# Substitutions in a nanobody against a DUF3467 protein

The target is a bacterial DUF3467 domain-containing protein.

Target sequence: MPDETKKKGGKRHLHIKVSDEMTGGVYSNHMVVAHTREEFFLDFMLMLPNMGTLVSRVLVSPGHMKRTLRALVDNVKRYEAKYGVIDDTVEPPTTPAGPVPTSIN

Starting nanobody, numbered sequentially along the chain: QVQLVESGGGLVQAGGSLRLSCAASGSVSNIAITGWYRQAPGKERELVAAIVLINGRTYYADSVKGRFTISRDNAKNTVYLQMNSLKPEDTAVYYCAAQLNGKSSFYWGQGTQVTVSS

This is the structural model for those sequences.
Amino acid sequence: MPDETKKKGGKRHLHIKVSDEMTGGVYSNHMVVAHTREEFFLDFMLMLPNMGTLVSRVLVSPGHMKRTLRALVDNVKRYEAKYGVIDDTVEPPTTPAGPVPTSIN
Amino acid sequence: QVQLVESGGGLVQAGGSLRLSCAASGSVSNIAITGWYRQAPGKERELVAAIVLINGRTYYADSVKGRFTISRDNAKNTVYLQMNSLKPEDTAVYYCAAQLNGKSSFYWGQGTQVTVSS
Repeated sequence: MPDETKKKGGKRHLHIKVSDEMTGGVYSNHMVVAHTREEFFLDFMLMLPNMGTLVSRVLVSPGHMKRTLRALVDNVKRYEAKYGVIDDTVEPPTTPAGPVPTSIN
Repeated sequence: QVQLVESGGGLVQAGGSLRLSCAASGSVSNIAITGWYRQAPGKERELVAAIVLINGRTYYADSVKGRFTISRDNAKNTVYLQMNSLKPEDTAVYYCAAQLNGKSSFYWGQGTQVTVSS
């Protein structure tokens, strides 16, 4: 689903404010989802060798989580229709080449 | 495929400076993150600094903040680590590492030795 809030005519009936910190966004290479009865947690992390940091946590209600899931699936489908199937093959982990090379899966 | 080559290591007196270079070749347009790690004898390899190439965001270990600066030269596909105010505890082999877009694994260089004498 396209973001229809950006198409609200020449009048600004809805104004989305973006902080300077958020203008470029944050990079994430890993995500974990969890829930309580009342909410879902979408934890976006930057995972580096021997270090991980949480870069964004988003809490959503169960109903909004369902809408979020649908929007994600739809947008991935649109992307693949336009640019081809995404290669999401997971490569085996590698360790640093330091004093001892290690095998990877 | 990406190959990473470090250079710029050496012997330096405490308080001195060095600049490390990590030159990347191969599929360099797909690199998402480049970082510098170091490993002293008997210790685990630790992150020193990283730069996210999409948005320029940088990360530093607390022990090097204010002394080290990570930067890059897009024209040369090279990432730098400027190390100022060096201390003997900065002595280590320094490794460059890079992750490609959409991949979980990192590519590593062979390392360059930095030795800081008191």

Every structure and every gain, loss or tie in binding here is computed, not measured.

## Trial 1: I54W/K103N/F106S

In the starting binder, I54 in CDR2 grazes target Y27. In CDR3, K103 forms a salt bridge with target D87, and F106 rests on target L48 and P49.

With I54W/K103N/F106S, the binder is predicted to hold the target less firmly, so the start remains the working design. The variant has no reliable pose. Losing an aromatic ring over a hydrophobic patch is a plausible cause, though the lost charge or bulky tryptophan could also matter.

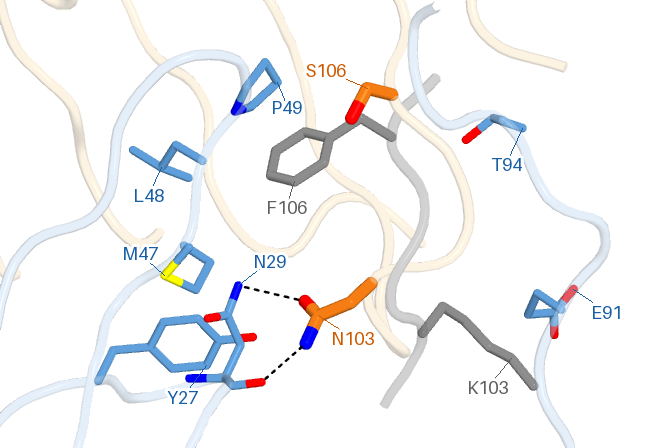
K103N and F106S near target L48, P49 and E91, with old side chains gray, new ones orange and target residues blue. Here and below, any dashes link polar atoms that lie close in one sampled model; the discussion ignores those that don't recur across predictions.

## Trial 2: A32N/N101Y

Binder A32 in CDR1 and N101 in CDR3 both brush target Y27.

Think of A32N/N101Y as a predicted downgrade to binding; the pair is dropped. Its placement on the target is uncertain. Both side chains grow, so they may crowd the space around Y27.

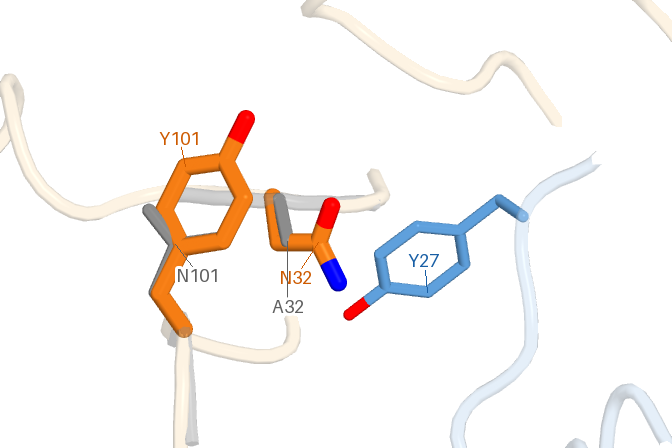
A32N and N101Y beside target Y27, with the variant laid onto the earlier design's pose.

## Trial 3: N101H/S104R

Binder N101 lies at the edge of target Y27, while S104, also in CDR3, skims target V90 and E91.

If the binder undergoes N101H/S104R, its complex should form about as readily, and the working design stands. The pose shifts: H101 still grazes Y27, R104 forms a salt bridge with E91, and binder R57 meets target V26. The new charge pair may add little because water competes for it.

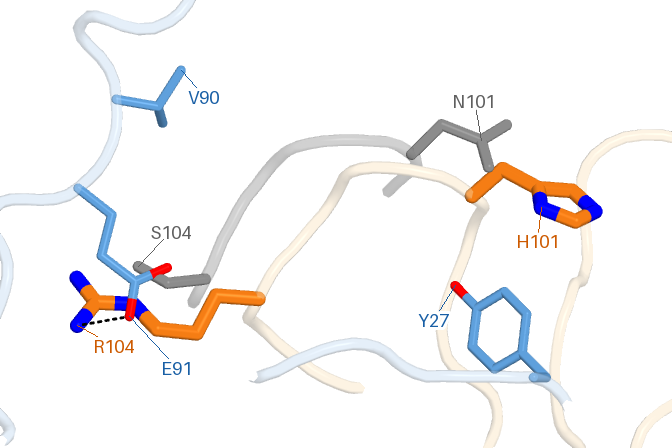
S104R and N101H with target Y27, V90 and E91.

## Trial 4: V52T/F106W

Binder V52 in CDR2 leans on target Y27, and F106 covers target L48 and P49.

With V52T/F106W, the binder is predicted to grip more firmly, and this becomes the working design. In an adjusted pose, T52 reaches target L46 as well as Y27, W106 keeps both partners, and binder R57 settles against target V26. Tryptophan's larger ring may cover the hydrophobic patch better, but either substitution could be responsible.

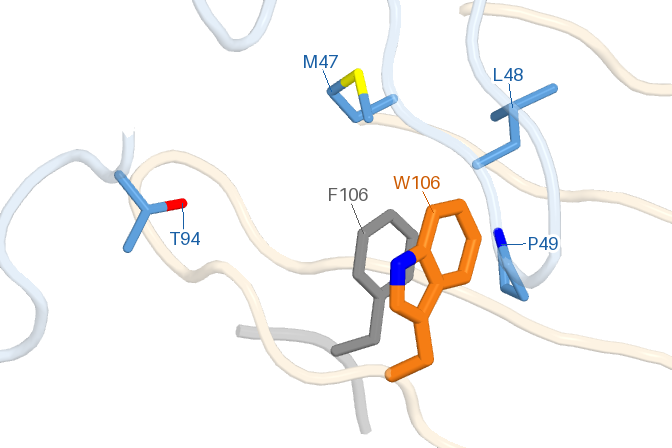
F106W with target M47, L48 and P49.

## Trial 5: Q99V/S105D

In CDR3, binder Q99 hydrogen-bonds to target N29, and S105 now only brushes target E91.

Count Q99V/S105D as a predicted downgrade, which is not kept. No dependable pose emerges. Valine may be too short to reach N29, and aspartate may be repelled by the like charge of E91.

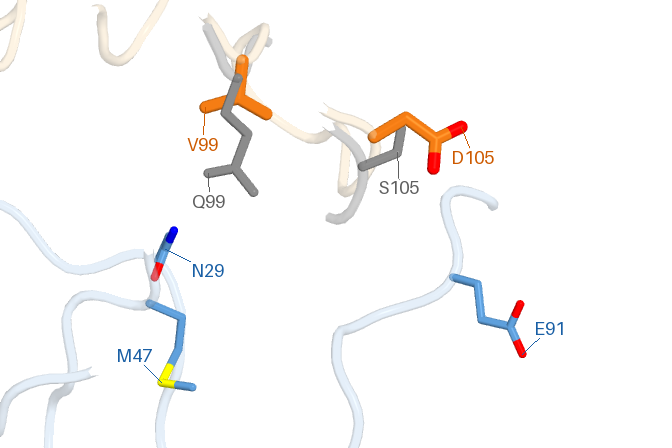
S105D and Q99V with target N29, M47 and E91.

## Trial 6: G102D/K103F

Binder G102 in CDR3 has no lasting contact, and K103 now lies against target E91.

If the binder takes on G102D/K103F, the complex is expected to form about as readily, so neither is retained. The pose moves, with D102 skimming target V90 and F103 resting on target N29. Trading one contact for another may leave little net change.

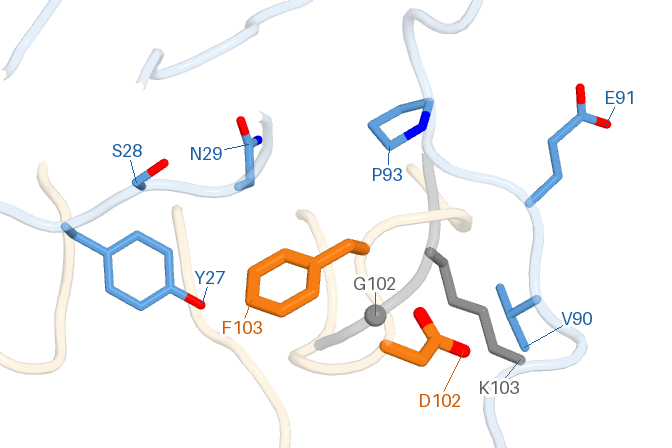
K103F and G102D with target N29, V90 and E91.

## Trial 7: I54V/S104R

Binder I54 now sits against target Y27, while S104 grazes target E91.

With I54V/S104R, the modelled hold is about as firm, and the working design is unchanged. Despite a shift in pose, V54 keeps the Y27 contact, suggesting that a smaller branched side chain suffices. R104 only grazes E91, so the salt bridge of trial 3 does not recur.

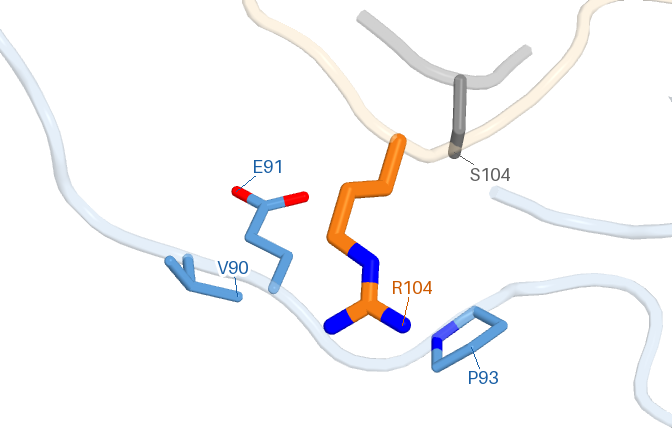
S104R near target V90, E91 and P93.

## Trial 8: N55Y/R57Y

In CDR2, binder N55 hydrogen-bonds to the backbone of target G24 and G25. Binder R57 bonds to the backbone of target E21 and G25 and lies against V26.

Think of N55Y/R57Y as a predicted step down in binding; it is set aside. The variant cannot be placed with confidence. Glycines leave their backbone accessible to polar side chains, and rigid tyrosine rings probably cannot reproduce this hydrogen-bond geometry.

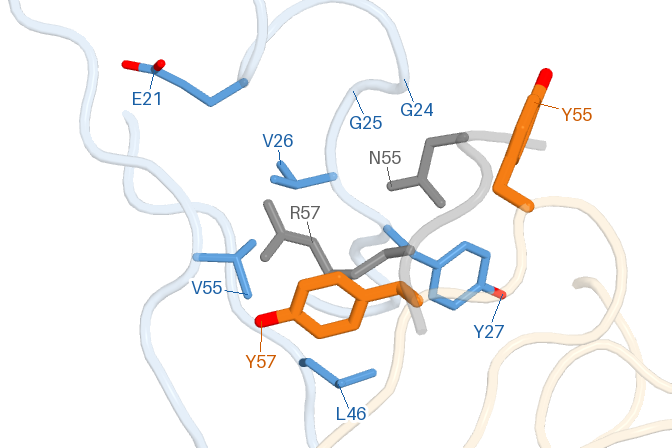
R57Y and N55Y with target E21, G24, G25 and V26.

## Trial 9: I33L/Y59D

Binder I33 in CDR1 nestles against target Y27 and L48, and Y59 in CDR2 covers target L46.

If the binder undergoes I33L/Y59D, the complex is predicted to form far less readily, and the pair is discarded. There is no trustworthy pose. Aspartate would put a charge beside hydrophobic L46, while leucine's different branching may fit poorly where isoleucine sat.

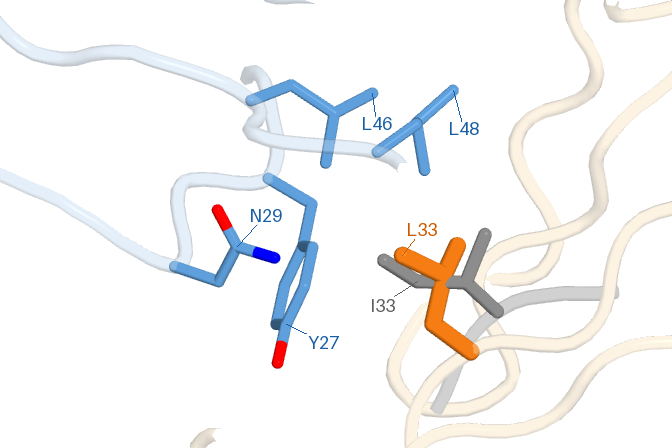
I33L with target Y27, L46 and L48.

## Trial 10: Q99Y/S105V

Binder Q99 makes its hydrogen bond to target N29, and S105 lightly touches target E91.

With Q99Y/S105V, the binder is expected to hold on more firmly, giving a new working design. Y99 lies against N29, while V105 has no persistent partner. Binder I33 also gains target L46, and S104 gains target V90. The hydrogen bond appears replaceable: a tyrosine ring may offer reach and surface that valine lacked in trial 5, although S105V could contribute too.

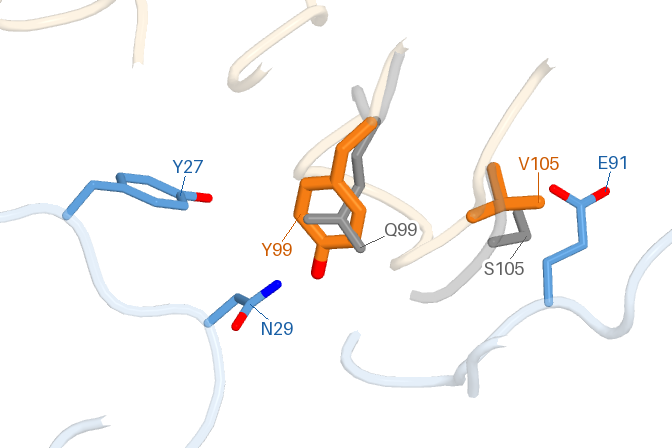
Q99Y and S105V with target Y27, N29 and E91, the old binder laid onto the new pose.

## Trial 11: G102A/S104D

Binder G102 skims target D87 and T89, and S104 rests on target V90.

Regard G102A/S104D as neutral for predicted binding; the working design stays. After a change in pose, A102 grazes V90 and D104 brushes the target from V90 to P93. Such glancing contacts probably contribute little.

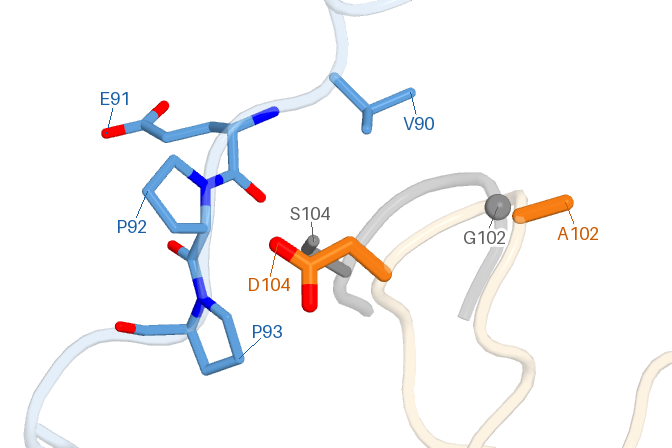
S104D and G102A along target V90, E91, P92 and P93.

## Trial 12: I54V/N101A/G102A

Binder I54 and N101 each graze target Y27, while G102 lies at the edge of target D87 and T89.

If the binder undergoes I54V/N101A/G102A, its complex should form more readily, and all three are carried forward. The pose shifts, with V54 seated against Y27, A101 still grazing it, and A102 making no regular contact. Binder S104 loses target V90. Smaller neighbors may let Y27 settle better, but I54V and G102A each appeared in ties, and N101A is not tested alone.

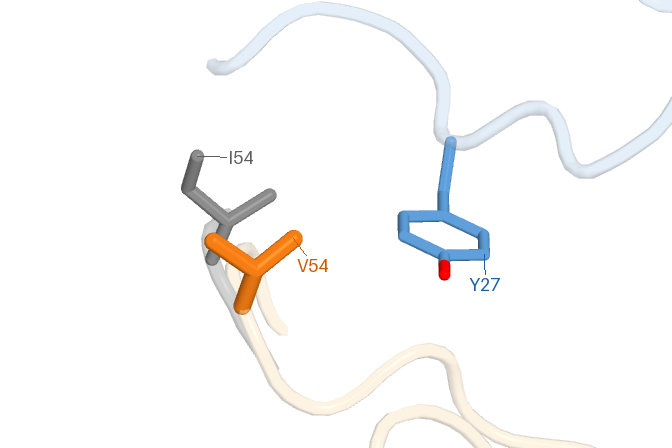
I54V beside target Y27.

## Trial 13: T34V/S104D

Binder T34 in CDR1 makes no sustained target contact, and S104 skims target V90 through P93.

With T34V/S104D, the computed hold is firmer, and the pair joins the working design. D104 rests on V90, while V34 stays out of the interface. Valine could help by supporting the binder's fold, but with S104D part of a tie in trial 11, the contacts do not settle the cause.

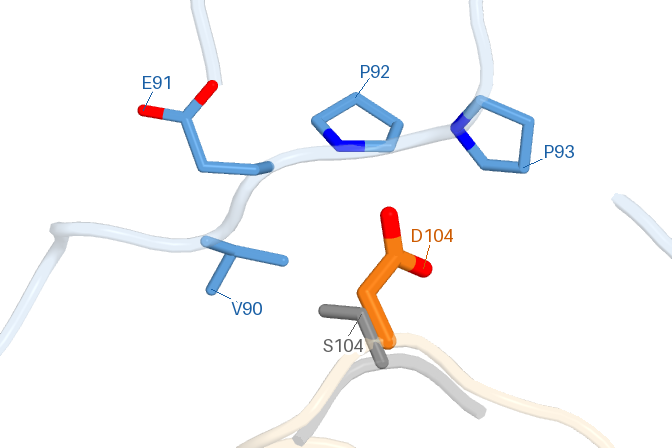
S104D with target V90, E91, P92 and P93.

## Trial 14: A32V/N55L

Binder A32 now sits against target Y27. Binder N55 lies on target G24 and hydrogen-bonds to the backbone of G24 and G25.

Think of A32V/N55L as a large predicted downgrade, which is not adopted. The model finds no convincing pose. Leucine's side chain cannot make hydrogen bonds, and valine may crowd Y27, as asparagine may have in trial 2.

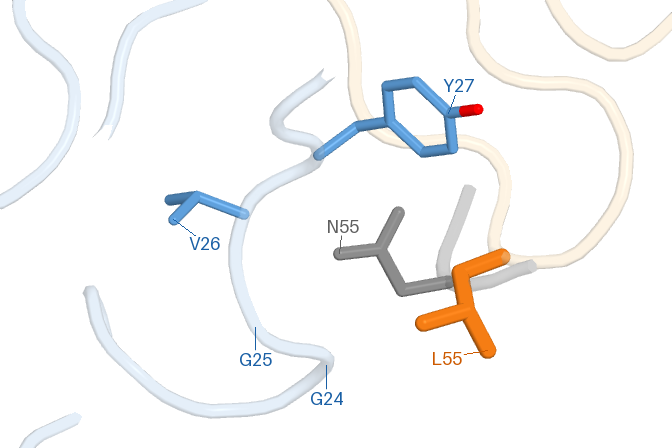
N55L with target G24, G25, V26 and Y27.

## Trial 15: I33T/Y59S

Binder I33 contacts target Y27, L46 and L48, and Y59 covers L46 too.

If the binder takes on I33T/Y59S, the complex is expected to form much less readily, so the working design stands. The pose is unresolved. Both replacements are smaller and polar, and probably leave this hydrophobic surface poorly covered.

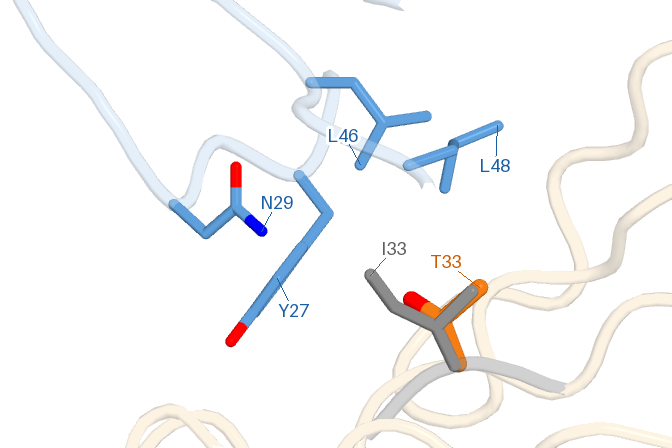
I33T with target Y27, L46 and L48, the variant laid onto the earlier design's pose.

## Trial 16: N30S/A102S/V105L

Binder N30 in CDR1 and V105 in CDR3 have no lasting partners, while A102 now brushes target V90.

With N30S/A102S/V105L, the predicted hold is about as firm, and none is kept. The new side chains make no stable target contacts, and binder D104 loses V90. These positions seem peripheral, and the V90 contact dispensable.

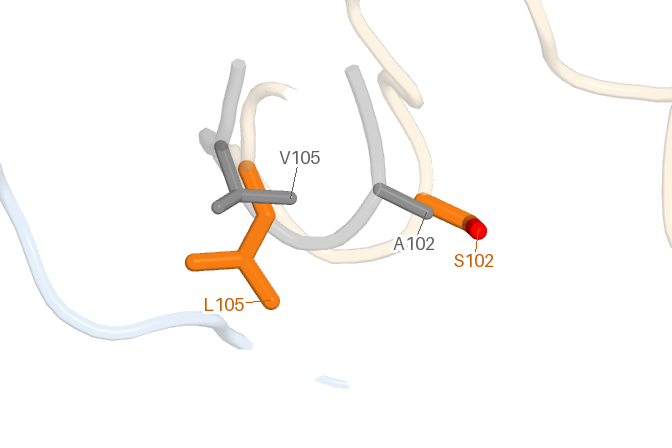
V105L and A102S, with no target residue close enough to be drawn.

## Trial 17: N55L/Y59F

Binder N55 hydrogen-bonds to the backbone of target G24 and G25, and Y59 lies over target L46.

Count N55L/Y59F as a large predicted downgrade; it is left behind. In a shifted pose, L55 touches both glycines without hydrogen bonds, and F59 stays on L46. Binder I33 and T52 lose L46, and R57 no longer rests on target V26. The bonds from N55 may position the whole CDR2 loop, though the missing tyrosine hydroxyl could also matter.

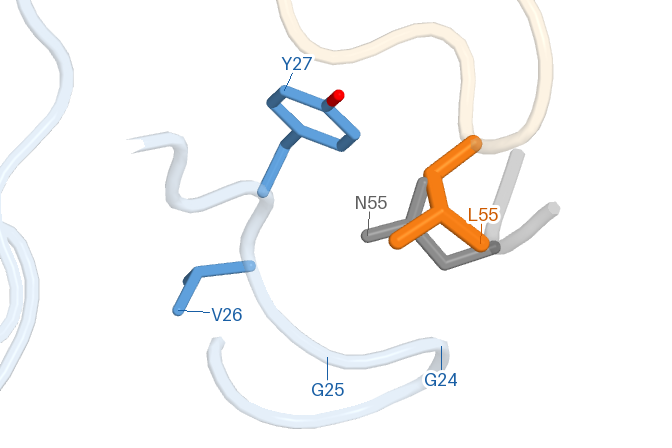
N55L against target G24, G25, V26 and Y27.

## The final design

The best design comes from trial 13 and carries T34V/V52T/I54V/Q99Y/N101A/G102A/S104D/S105V/F106W. It is predicted to bind far better than the start, with moderate confidence in the modelled interface.

Final sequence: QVQLVESGGGLVQAGGSLRLSCAASGSVSNIAIVGWYRQAPGKERELVAAITLVNGRTYYADSVKGRFTISRDNAKNTVYLQMNSLKPEDTAVYYCAAYLAAKDVWYWGQGTQVTVSS

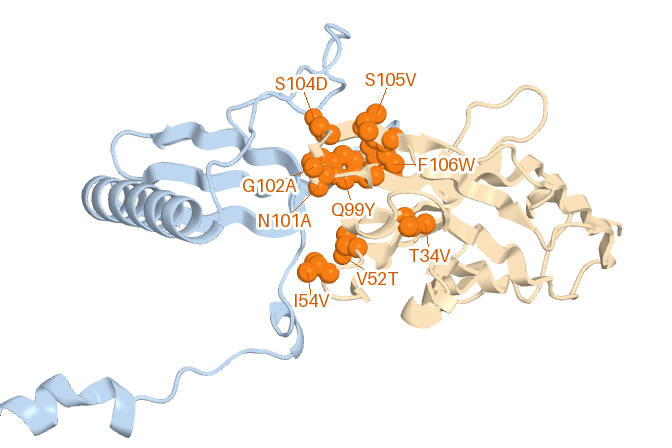
The final complex, with the target pale blue, the binder pale orange and side chains that differ from the start as orange spheres.

## What this target wants

The predictions favor close, largely nonpolar cover of target Y27, L46 and L48. Binder I33 spans this surface, with compact A32, T52 and V54 around Y27 and aromatic Y59 over L46. They also favor large rings in CDR3: W106 on target L48 and P49, and Y99 on target N29.

The target backbone at E21, G24 and G25 appears to need hydrogen-bonding side chains, supplied by binder N55 and R57. Framework residues Y37, R45, L47 and W108 engage target L48 through M51, though they were never varied. Binder positions 30 and 102 to 105 look more tolerant, and a salt bridge to target E91 brings no evident gain.

Because substitutions always came in groups, the cautions for single positions are inferences. The predictions argue against enlarging binder A32, replacing I33 or Y59, putting small side chains at 99 or 106, and above all trading the hydrogen bonds of N55 for hydrophobic bulk.